# Shaping a nanobody against NAD synthetase

The starting design is a nanobody that sets all three binding loops, CDR1 to CDR3, against strands and loops of NAD synthetase from the Rhizobium/Agrobacterium group. The structures and outcomes here are all computed, with nothing measured at the bench.

Target: MSWIYPADIEPTDYAGFVYRITNLVTGQMYIGRKYLWSKSKGKKAVQSKWQGYWGSSKELAADIKELGQDKFRREILAFYPTRAATNYAEVAYQMKLDVLTAKLEDGSFAYYNRNILARYFHKTAIDYAAGLVVRDVTGV

Starting nanobody: EVQLVESGGGLVQAGGSLGLSCSASGLTSRILIMGWYRQAPGKQREFVARITLIDVTKYADTVKGRFTISRDNAKNTVYLQMNSLKPEDTAVYYCSSFDDFARTYWGQGTLVTVSS

Predicted structure:
Amino acid sequence: MSWIYPADIEPTDYAGFVYRITNLVTGQMYIGRKYLWSKSKGKKAVQSKWQGYWGSSKELAADIKELGQDKFRREILAFYPTRAATNYAEVAYQMKLDVLTAKLEDGSFAYYNRNILARYFHKTAIDYAAGLVVRDVTGV
Amino acid sequence: EVQLVESGGGLVQAGGSLGLSCSASGLTSRILIMGWYRQAPGKQREFVARITLIDVTKYADTVKGRFTISRDNAKNTVYLQMNSLKPEDTAVYYCSSFDDFARTYWGQGTLVTVSS
Repeated sequence: MSWIYPADIEPTDYAGFVYRITNLVTGQMYIGRKYLWSKSKGKKAVQSKWQGYWGSSKELAADIKELGQDKFRREILAFYPTRAATNYAEVAYQMKLDVLTAKLEDGSFAYYNRNILARYFHKTAIDYAAGLVVRDVTGV
Repeated sequence: EVQLVESGGGLVQAGGSLGLSCSASGLTSRILIMGWYRQAPGKQREFVARITLIDVTKYADTVKGRFTISRDNAKNTVYLQMNSLKPEDTAVYYCSSFDDFARTYWGQGTLVTVSS
């Protein structure tokens, strides 16, 4: 299934995005980030393989293998102009959505996320406000 | 404010049928799962049935084959058709919904009494 985002936006104009993947069978979700550009040998930027990217969670990958990609939804939530802003935004979304503690209605964990690992500084987070929010899921 | 309102409860004889419905209003987010739980007096709330946005269903073993859950996404309404009712199905039935903010909402419940 293709990434969901407004058709009038060119993702390669940005350094990265924050996304949500939803298991439509169980309601479980995953919050992550993906860079649009990677460095190649020789330090020229090349477009990443972001179109086919399905996150880094092992548990999510196992469910995708079992259920099929057509049972999952991939949504881009916001684009950011720098990798640093993208990294900060991932943590901000993960914290605002309580990805480590939120529960489904049956009491099981609502997210595939298992950790939030970061130390951030004021200077590196400054471009977070310059992000293009395309789907507001935080209520702020 | 999100509100879930159940309807359709009442008194029915064993072996009979009853249909419940629940409408969600005040939504500011997408509902991923709608479901039904029930609670008999003095007992813990128990799962009955749920249905996802893509109509994938799950049922408690005690109701499989007798109860059918369905939803109308355009109306944000979930239904529970209960057939072959037994006295042990007597409970207050609660509608639930789970949105894409990982928030769970509950209705106030509707009483179903199954007499023998």

Numbering runs sequentially along each chain, not by an antibody scheme. Residues belong to the nanobody unless called the target's.

In CDR1, Arg30 forms a salt bridge with target Glu75, while Leu32 and Ile33 touch target Thr22 and Glu105, respectively. CDR2 lies along target Leu24 and Val25. In CDR3, Phe98 rests against target Met29 and Leu104, Asp100 pairs with target Arg20, and Phe101 reaches target Val137 and Thr138.

Each round alters the template, meaning the best design so far, and is compared with it.

## 1. What comes of Arg50 to Lys with Leu53 to Ile?

The modelled interaction gets stronger, and both CDR2 changes are kept. Arg50 had a salt bridge with target Glu105; lysine also reaches target Asp106. Leu53 grazed target Arg73, whereas isoleucine settles against target Leu24. Wider charge pairing or hydrophobic contact could explain the gain.

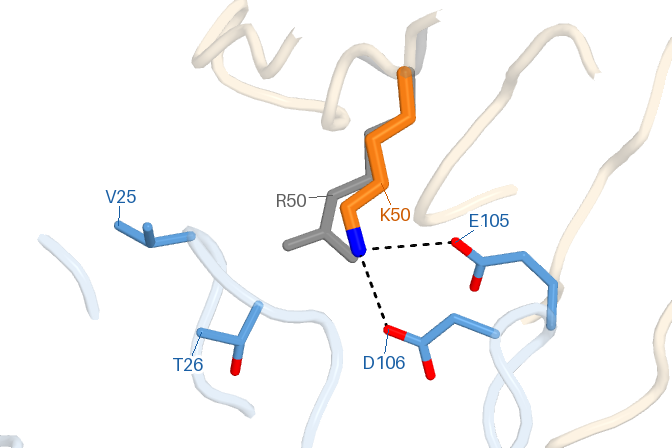
Arg50 to Lys near target Glu105 and Asp106, with the old side chain gray, the new one orange and target residues blue. The close-ups each come from a single predicted structure, whose polar contacts are dashed; the text counts only contacts that most of the models share.

## 2. How about Ile33 to Gly with Phe101 to Tyr?

This variant scores far below the template and cannot be placed reliably. Glycine removes the side chain that met target Glu105, while tyrosine adds a hydroxyl to the ring beside hydrophobic target Val137. Either could be responsible.

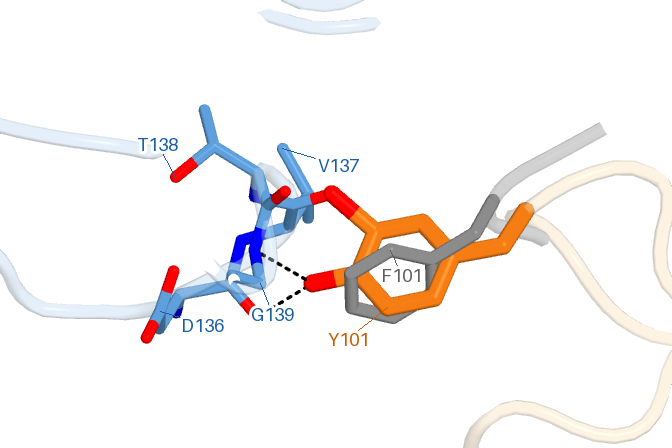
Phe101 to Tyr near target Val137 and Thr138.

## 3. What follows from Phe98 to Leu with Phe101 to His?

A far weaker binder is expected, with no dependable placement. The original CDR3 rings covered target Met29, Leu104 and Val137. Smaller leucine and more polar histidine may suit those greasy surfaces less well.

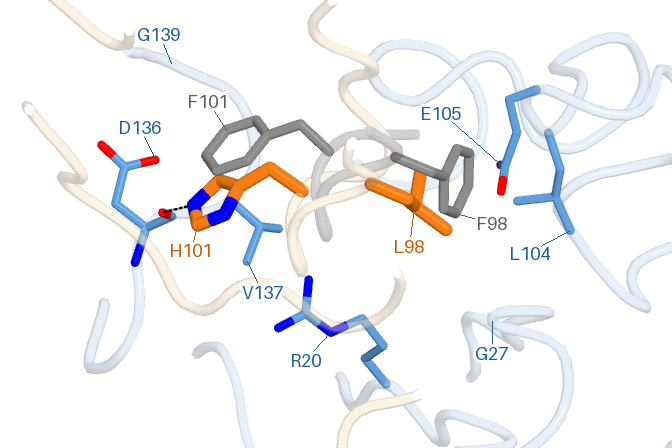
Phe98 to Leu and Phe101 to His near target Leu104 and Val137.

## 4. What does Ile33 to His do?

It scores above the template and is carried forward. Histidine keeps isoleucine's contact with target Glu105 and adds a hydrogen bond, which probably suits a carboxylate better than hydrocarbon alone. Phe98 gains contact with target Gly27, and Phe101 with target Thr138. Lys50 loses its salt bridges, so these seem dispensable here.

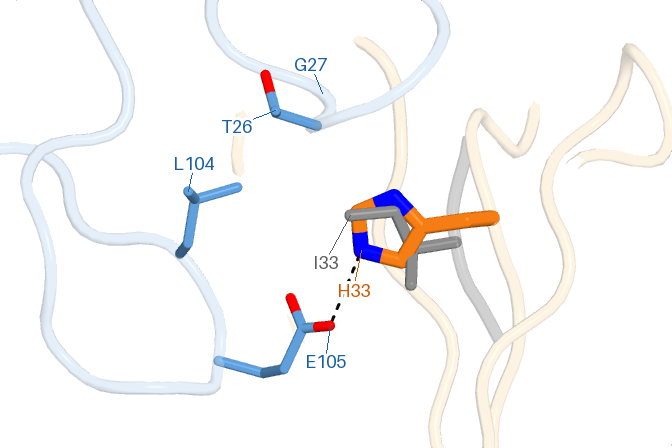
Ile33 to His near target Thr26 and Glu105.

## 5. How do Phe98 to Gln and Phe101 to Leu fare?

The modelled interaction gets much weaker. Glutamine retains target Leu104 but loses target Gly27 and Met29; leucine retains target Val137 but loses target Thr138. The Arg30 salt bridge and His33 hydrogen bond also go, though framework Tyr37 gains a hydrogen bond to target Glu105. The rings may help seat the wider interface.

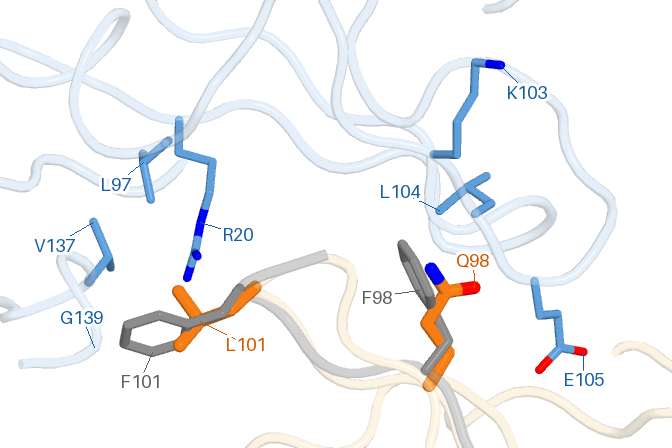
Phe98 to Gln and Phe101 to Leu near target Leu104 and Val137.

## 6. What about His33 to Tyr with Phe101 to Ser?

The pair scores below the template. Tyrosine preserves the hydrogen bond to target Glu105, but serine only brushes target Val137 and misses target Thr138. Asp100 also comes near the like-charged target Glu75. The missing ring is a plausible cause, though it is not tested alone.

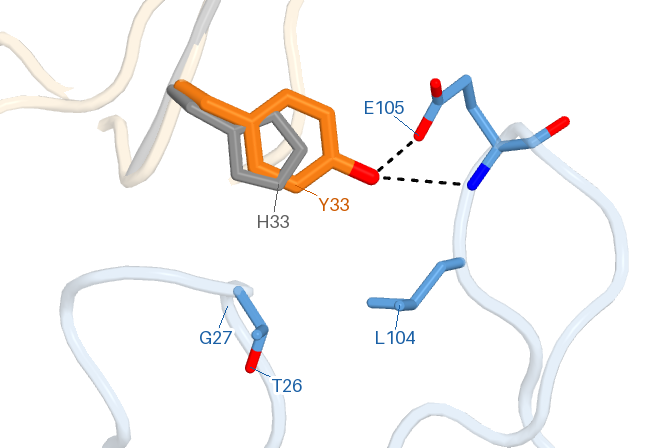
His33 to Tyr near target Glu105.

## 7. Where do Arg30 to Glu and Thr52 to His lead?

They give a much weaker predicted interaction and an uncertain placement. Glutamate might suit the nearby target Arg20, Arg73 and Arg135, but it would face the negative charge of target Glu75. Histidine may crowd the spot where Thr52 hydrogen-bonded to the backbone of target Leu24.

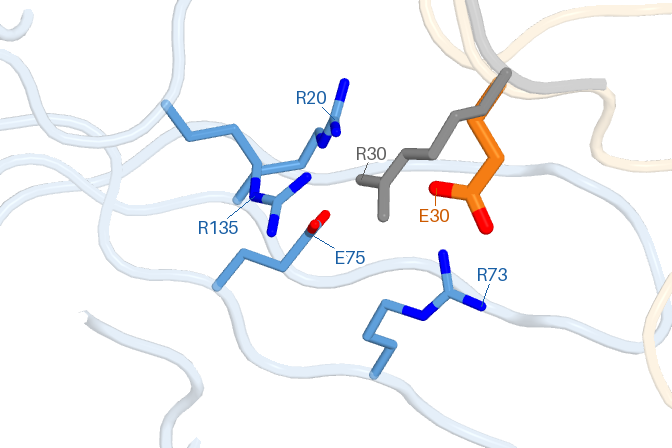
Arg30 to Glu, laid onto the earlier design's pose, near target Arg20, Arg73, Glu75 and Arg135.

## 8. What happens with Leu32 to Gly and Asp99 to Ala?

The design falls far below the template, and no trustworthy arrangement emerges. Leu32 lay against target Thr22 and Met29, while Asp99 only skimmed the latter. Glycine removes that hydrophobic bulk and may loosen CDR1, making it the likelier cause.

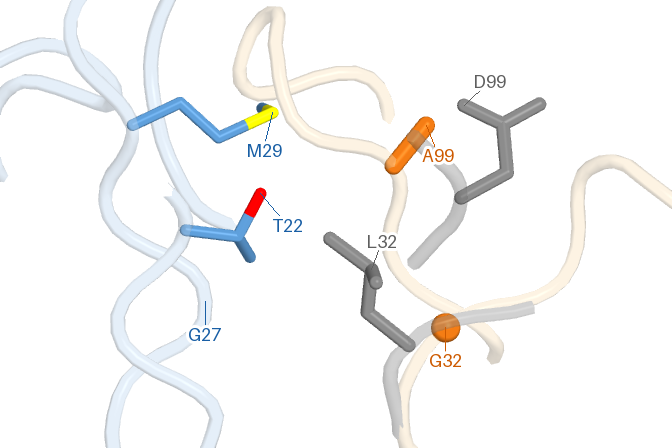
Leu32 to Gly and Asp99 to Ala, laid onto the earlier design's pose, near target Thr22 and Met29.

## 9. How does Arg30 to Ser combine with Ile54 to Arg?

The result is expected to be a much weaker binder, its position unresolved. Serine cannot make the salt bridge to target Glu75. In CDR2, Ile54 touched target Leu24 and Lys71, so arginine would bring positive charge beside a hydrophobic side chain and a like charge.

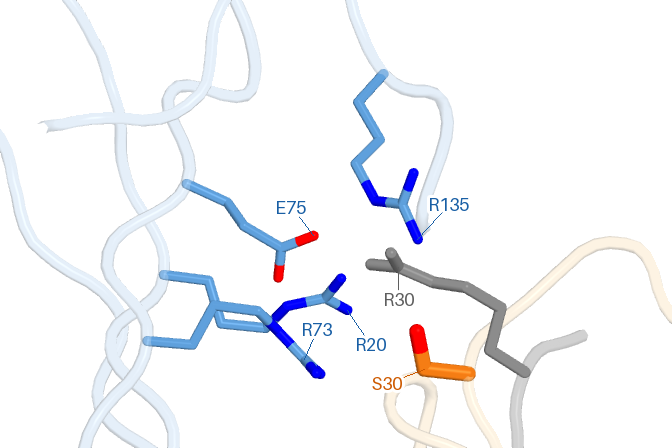
Arg30 to Ser near target Arg73 and Glu75.

## 10. What is the effect of Phe98 to Ala?

This single change scores far below the template and leaves no reliable placement. A methyl group cannot span target Gly27, Met29 and Leu104 as the ring did. This is the clearest evidence that position 98 needs hydrophobic bulk.

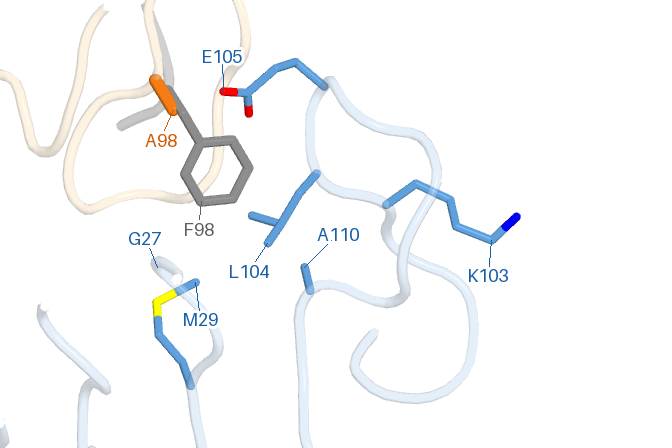
Phe98 to Ala near target Gly27, Met29 and Leu104.

## 11. What do Arg103 to His and Thr104 to Val bring?

The modelled interaction gets stronger, and this becomes the template. Neither side chain at position 103 touches the target consistently. Valine swaps threonine's hydroxyl for a methyl, keeping contact with target Glu105 and adding target Leu104, while Phe98 now reaches target Ala110. Better hydrophobic contact may explain the gain, but the changes are not separated.

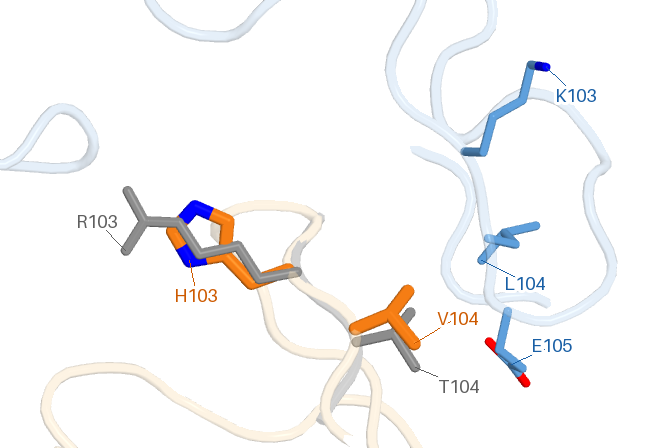
Thr104 to Val and Arg103 to His near target Leu104 and Glu105.

## 12. What results from Asp100 to Trp with Ala102 to Tyr?

Predicted binding is far weaker, and the placement is doubtful. Tryptophan cannot replace the salt bridges from Asp100 to target Arg20 and Arg135. Tyrosine may also be too large where Ala102 met target Tyr111.

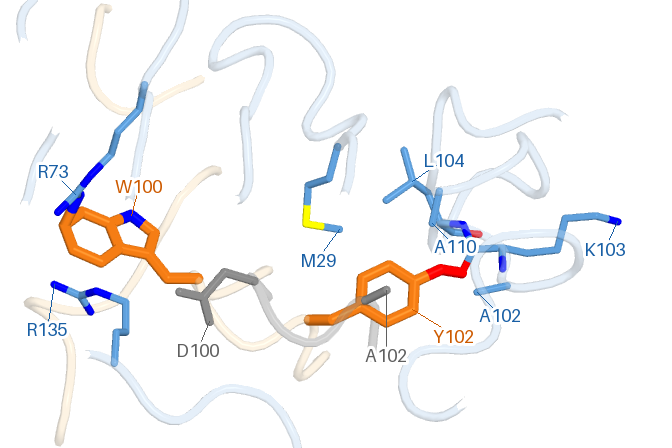
Ala102 to Tyr and Asp100 to Trp near target Met29, Ala110 and Arg135.

## 13. And Phe98 to Tyr with Asp100 to Trp?

This combination scores far below the template. Tyrosine gains a hydrogen bond to the backbone of target Gly27 but loses target Met29. Tryptophan keeps the backbone hydrogen bond to target Arg20 and leans on target Arg73, yet the salt bridges of Asp100 and Arg30 vanish. The new contacts apparently fail to make up for the losses.

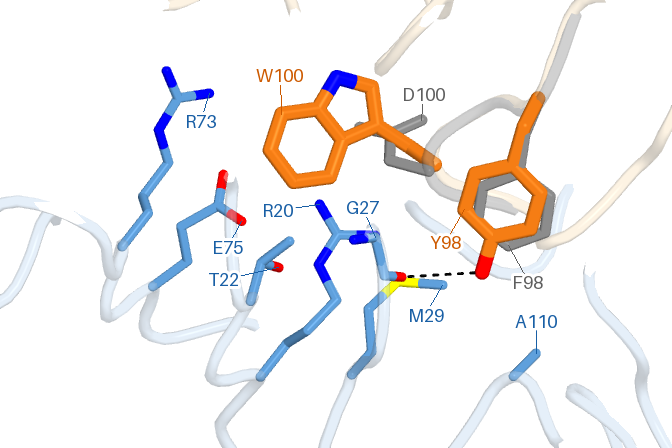
Phe98 to Tyr and Asp100 to Trp near target Arg20, Gly27 and Met29.

## 14. What does Asp99 to Tyr do?

It scores about level with the template, which stays in place. Aspartate hardly reached target Met29, and tyrosine makes no lasting contact. Arg30 trades its salt bridge for a hydrogen bond to the backbone of target Val137. Position 99 seems to contribute little directly.

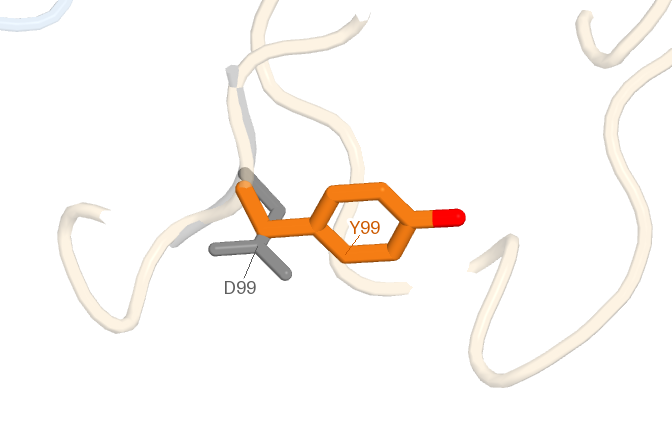
Asp99 to Tyr, with no target residue close enough to draw.

## 15. How do Leu32 to Tyr and Phe101 to His turn out?

The modelled interaction weakens sharply, with no convincing placement. Tyrosine may be too bulky where leucine fitted against target Thr22, Gly27 and Met29. Histidine offers target Val137 a more polar ring than phenylalanine did.

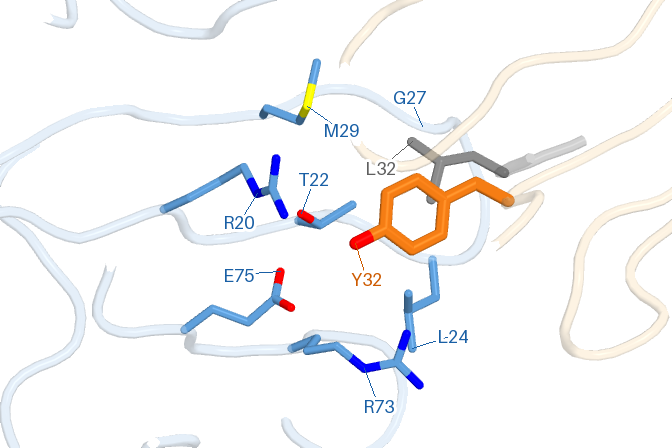
Leu32 to Tyr near target Thr22, Gly27 and Met29.

## 16. What about Arg30 to Ser with His33 to Leu?

A weaker binder is expected. Serine escapes the target's arginine repulsion but forfeits the salt bridge to target Glu75. Leucine loses the hydrogen bond to target Glu105 and makes only glancing contacts. Hydrogen bonds gained by Tyr37 and Thr52 apparently do not compensate. Round 9 shares the serine and falls further, which casts suspicion on its Arg54.

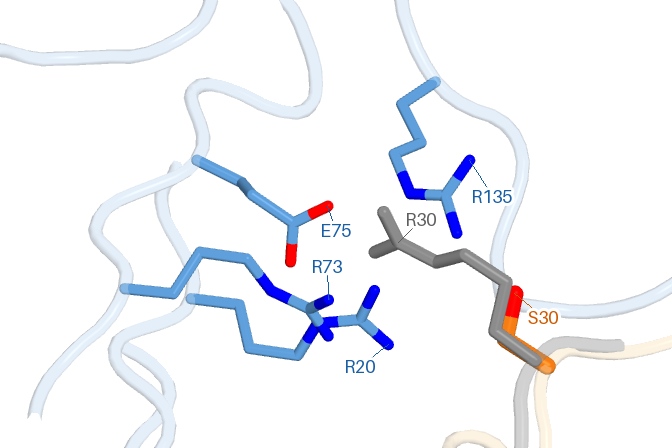
Arg30 to Ser near target Glu75 and Arg135.

## 17. What comes of His33 to Glu with Asp100 to Ser?

The score drops far below the template's, and the nanobody's position is unclear. Glutamate would put a like charge where histidine hydrogen-bonded to target Glu105. Serine removes the charge that paired with target Arg20 and Arg135.

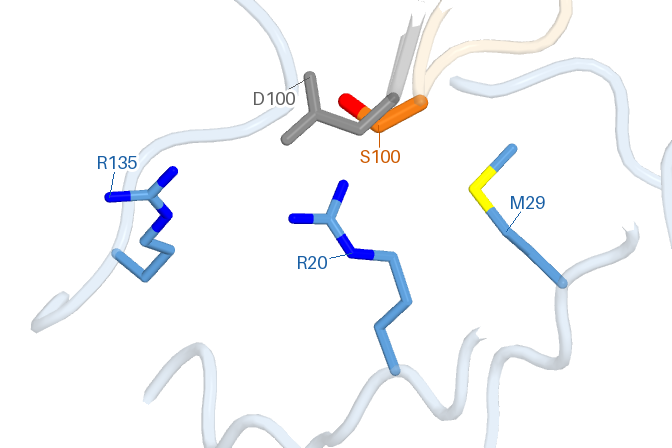
Asp100 to Ser, laid onto the earlier design's pose, near target Arg20 and Arg135.

## 18. What happens with Lys50 to Arg and Ile53 to Leu?

The modelled interaction gets far weaker, without a credible placement. These changes reverse round 1. By now Lys50 only grazes target Val25, Thr26 and Glu105, while Ile53 rests against target Leu24. The contacts do not explain so large a drop.

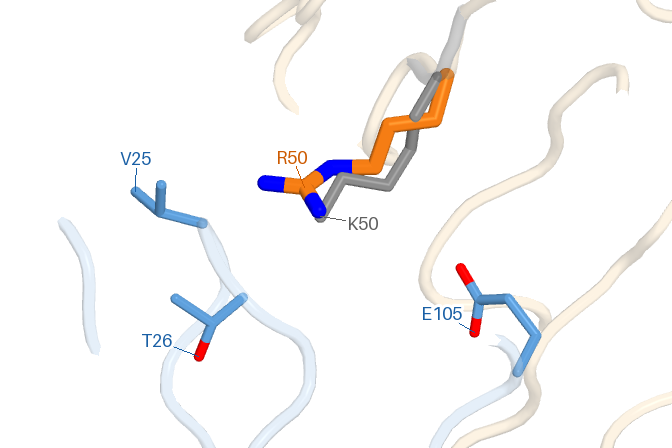
Lys50 to Arg, laid onto the earlier design's pose, near target Val25, Thr26 and Glu105.

## What this target wants

The best design comes from round 11 and carries Ile33 to His, Arg50 to Lys, Leu53 to Ile, Arg103 to His and Thr104 to Val. It scores far above the start, with moderate confidence in its predicted interface.

Final nanobody: EVQLVESGGGLVQAGGSLGLSCSASGLTSRILHMGWYRQAPGKQREFVAKITIIDVTKYADTVKGRFTISRDNAKNTVYLQMNSLKPEDTAVYYCSSFDDFAHVYWGQGTLVTVSS

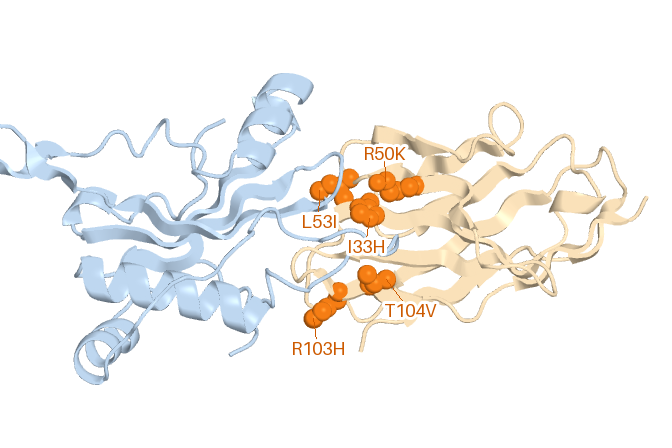
The whole final complex, with the target pale blue, the nanobody pale orange and side chains that differ from the start as orange spheres.

Single changes give the firmest lessons. The predictions favor a large hydrophobic ring, Phe98, over target Gly27, Met29 and Leu104, and a hydrogen-bonding His33 beside target Glu105. Position 99 tolerates tyrosine.

More tentatively, from paired changes, they favor acidic Asp100 at target Arg20 and Arg135, and Arg30 near target Glu75. They also favor hydrophobic side chains at Leu32 beside target Met29, Ile53 and Ile54 beside target Leu24, Phe101 beside target Val137, and Val104 beside target Leu104, with lysine kept at position 50.

The predictions argue against shrinking Phe98, removing the charge of Asp100, putting glycine at positions 32 or 33, and placing like charges beside target Glu105 or Lys71.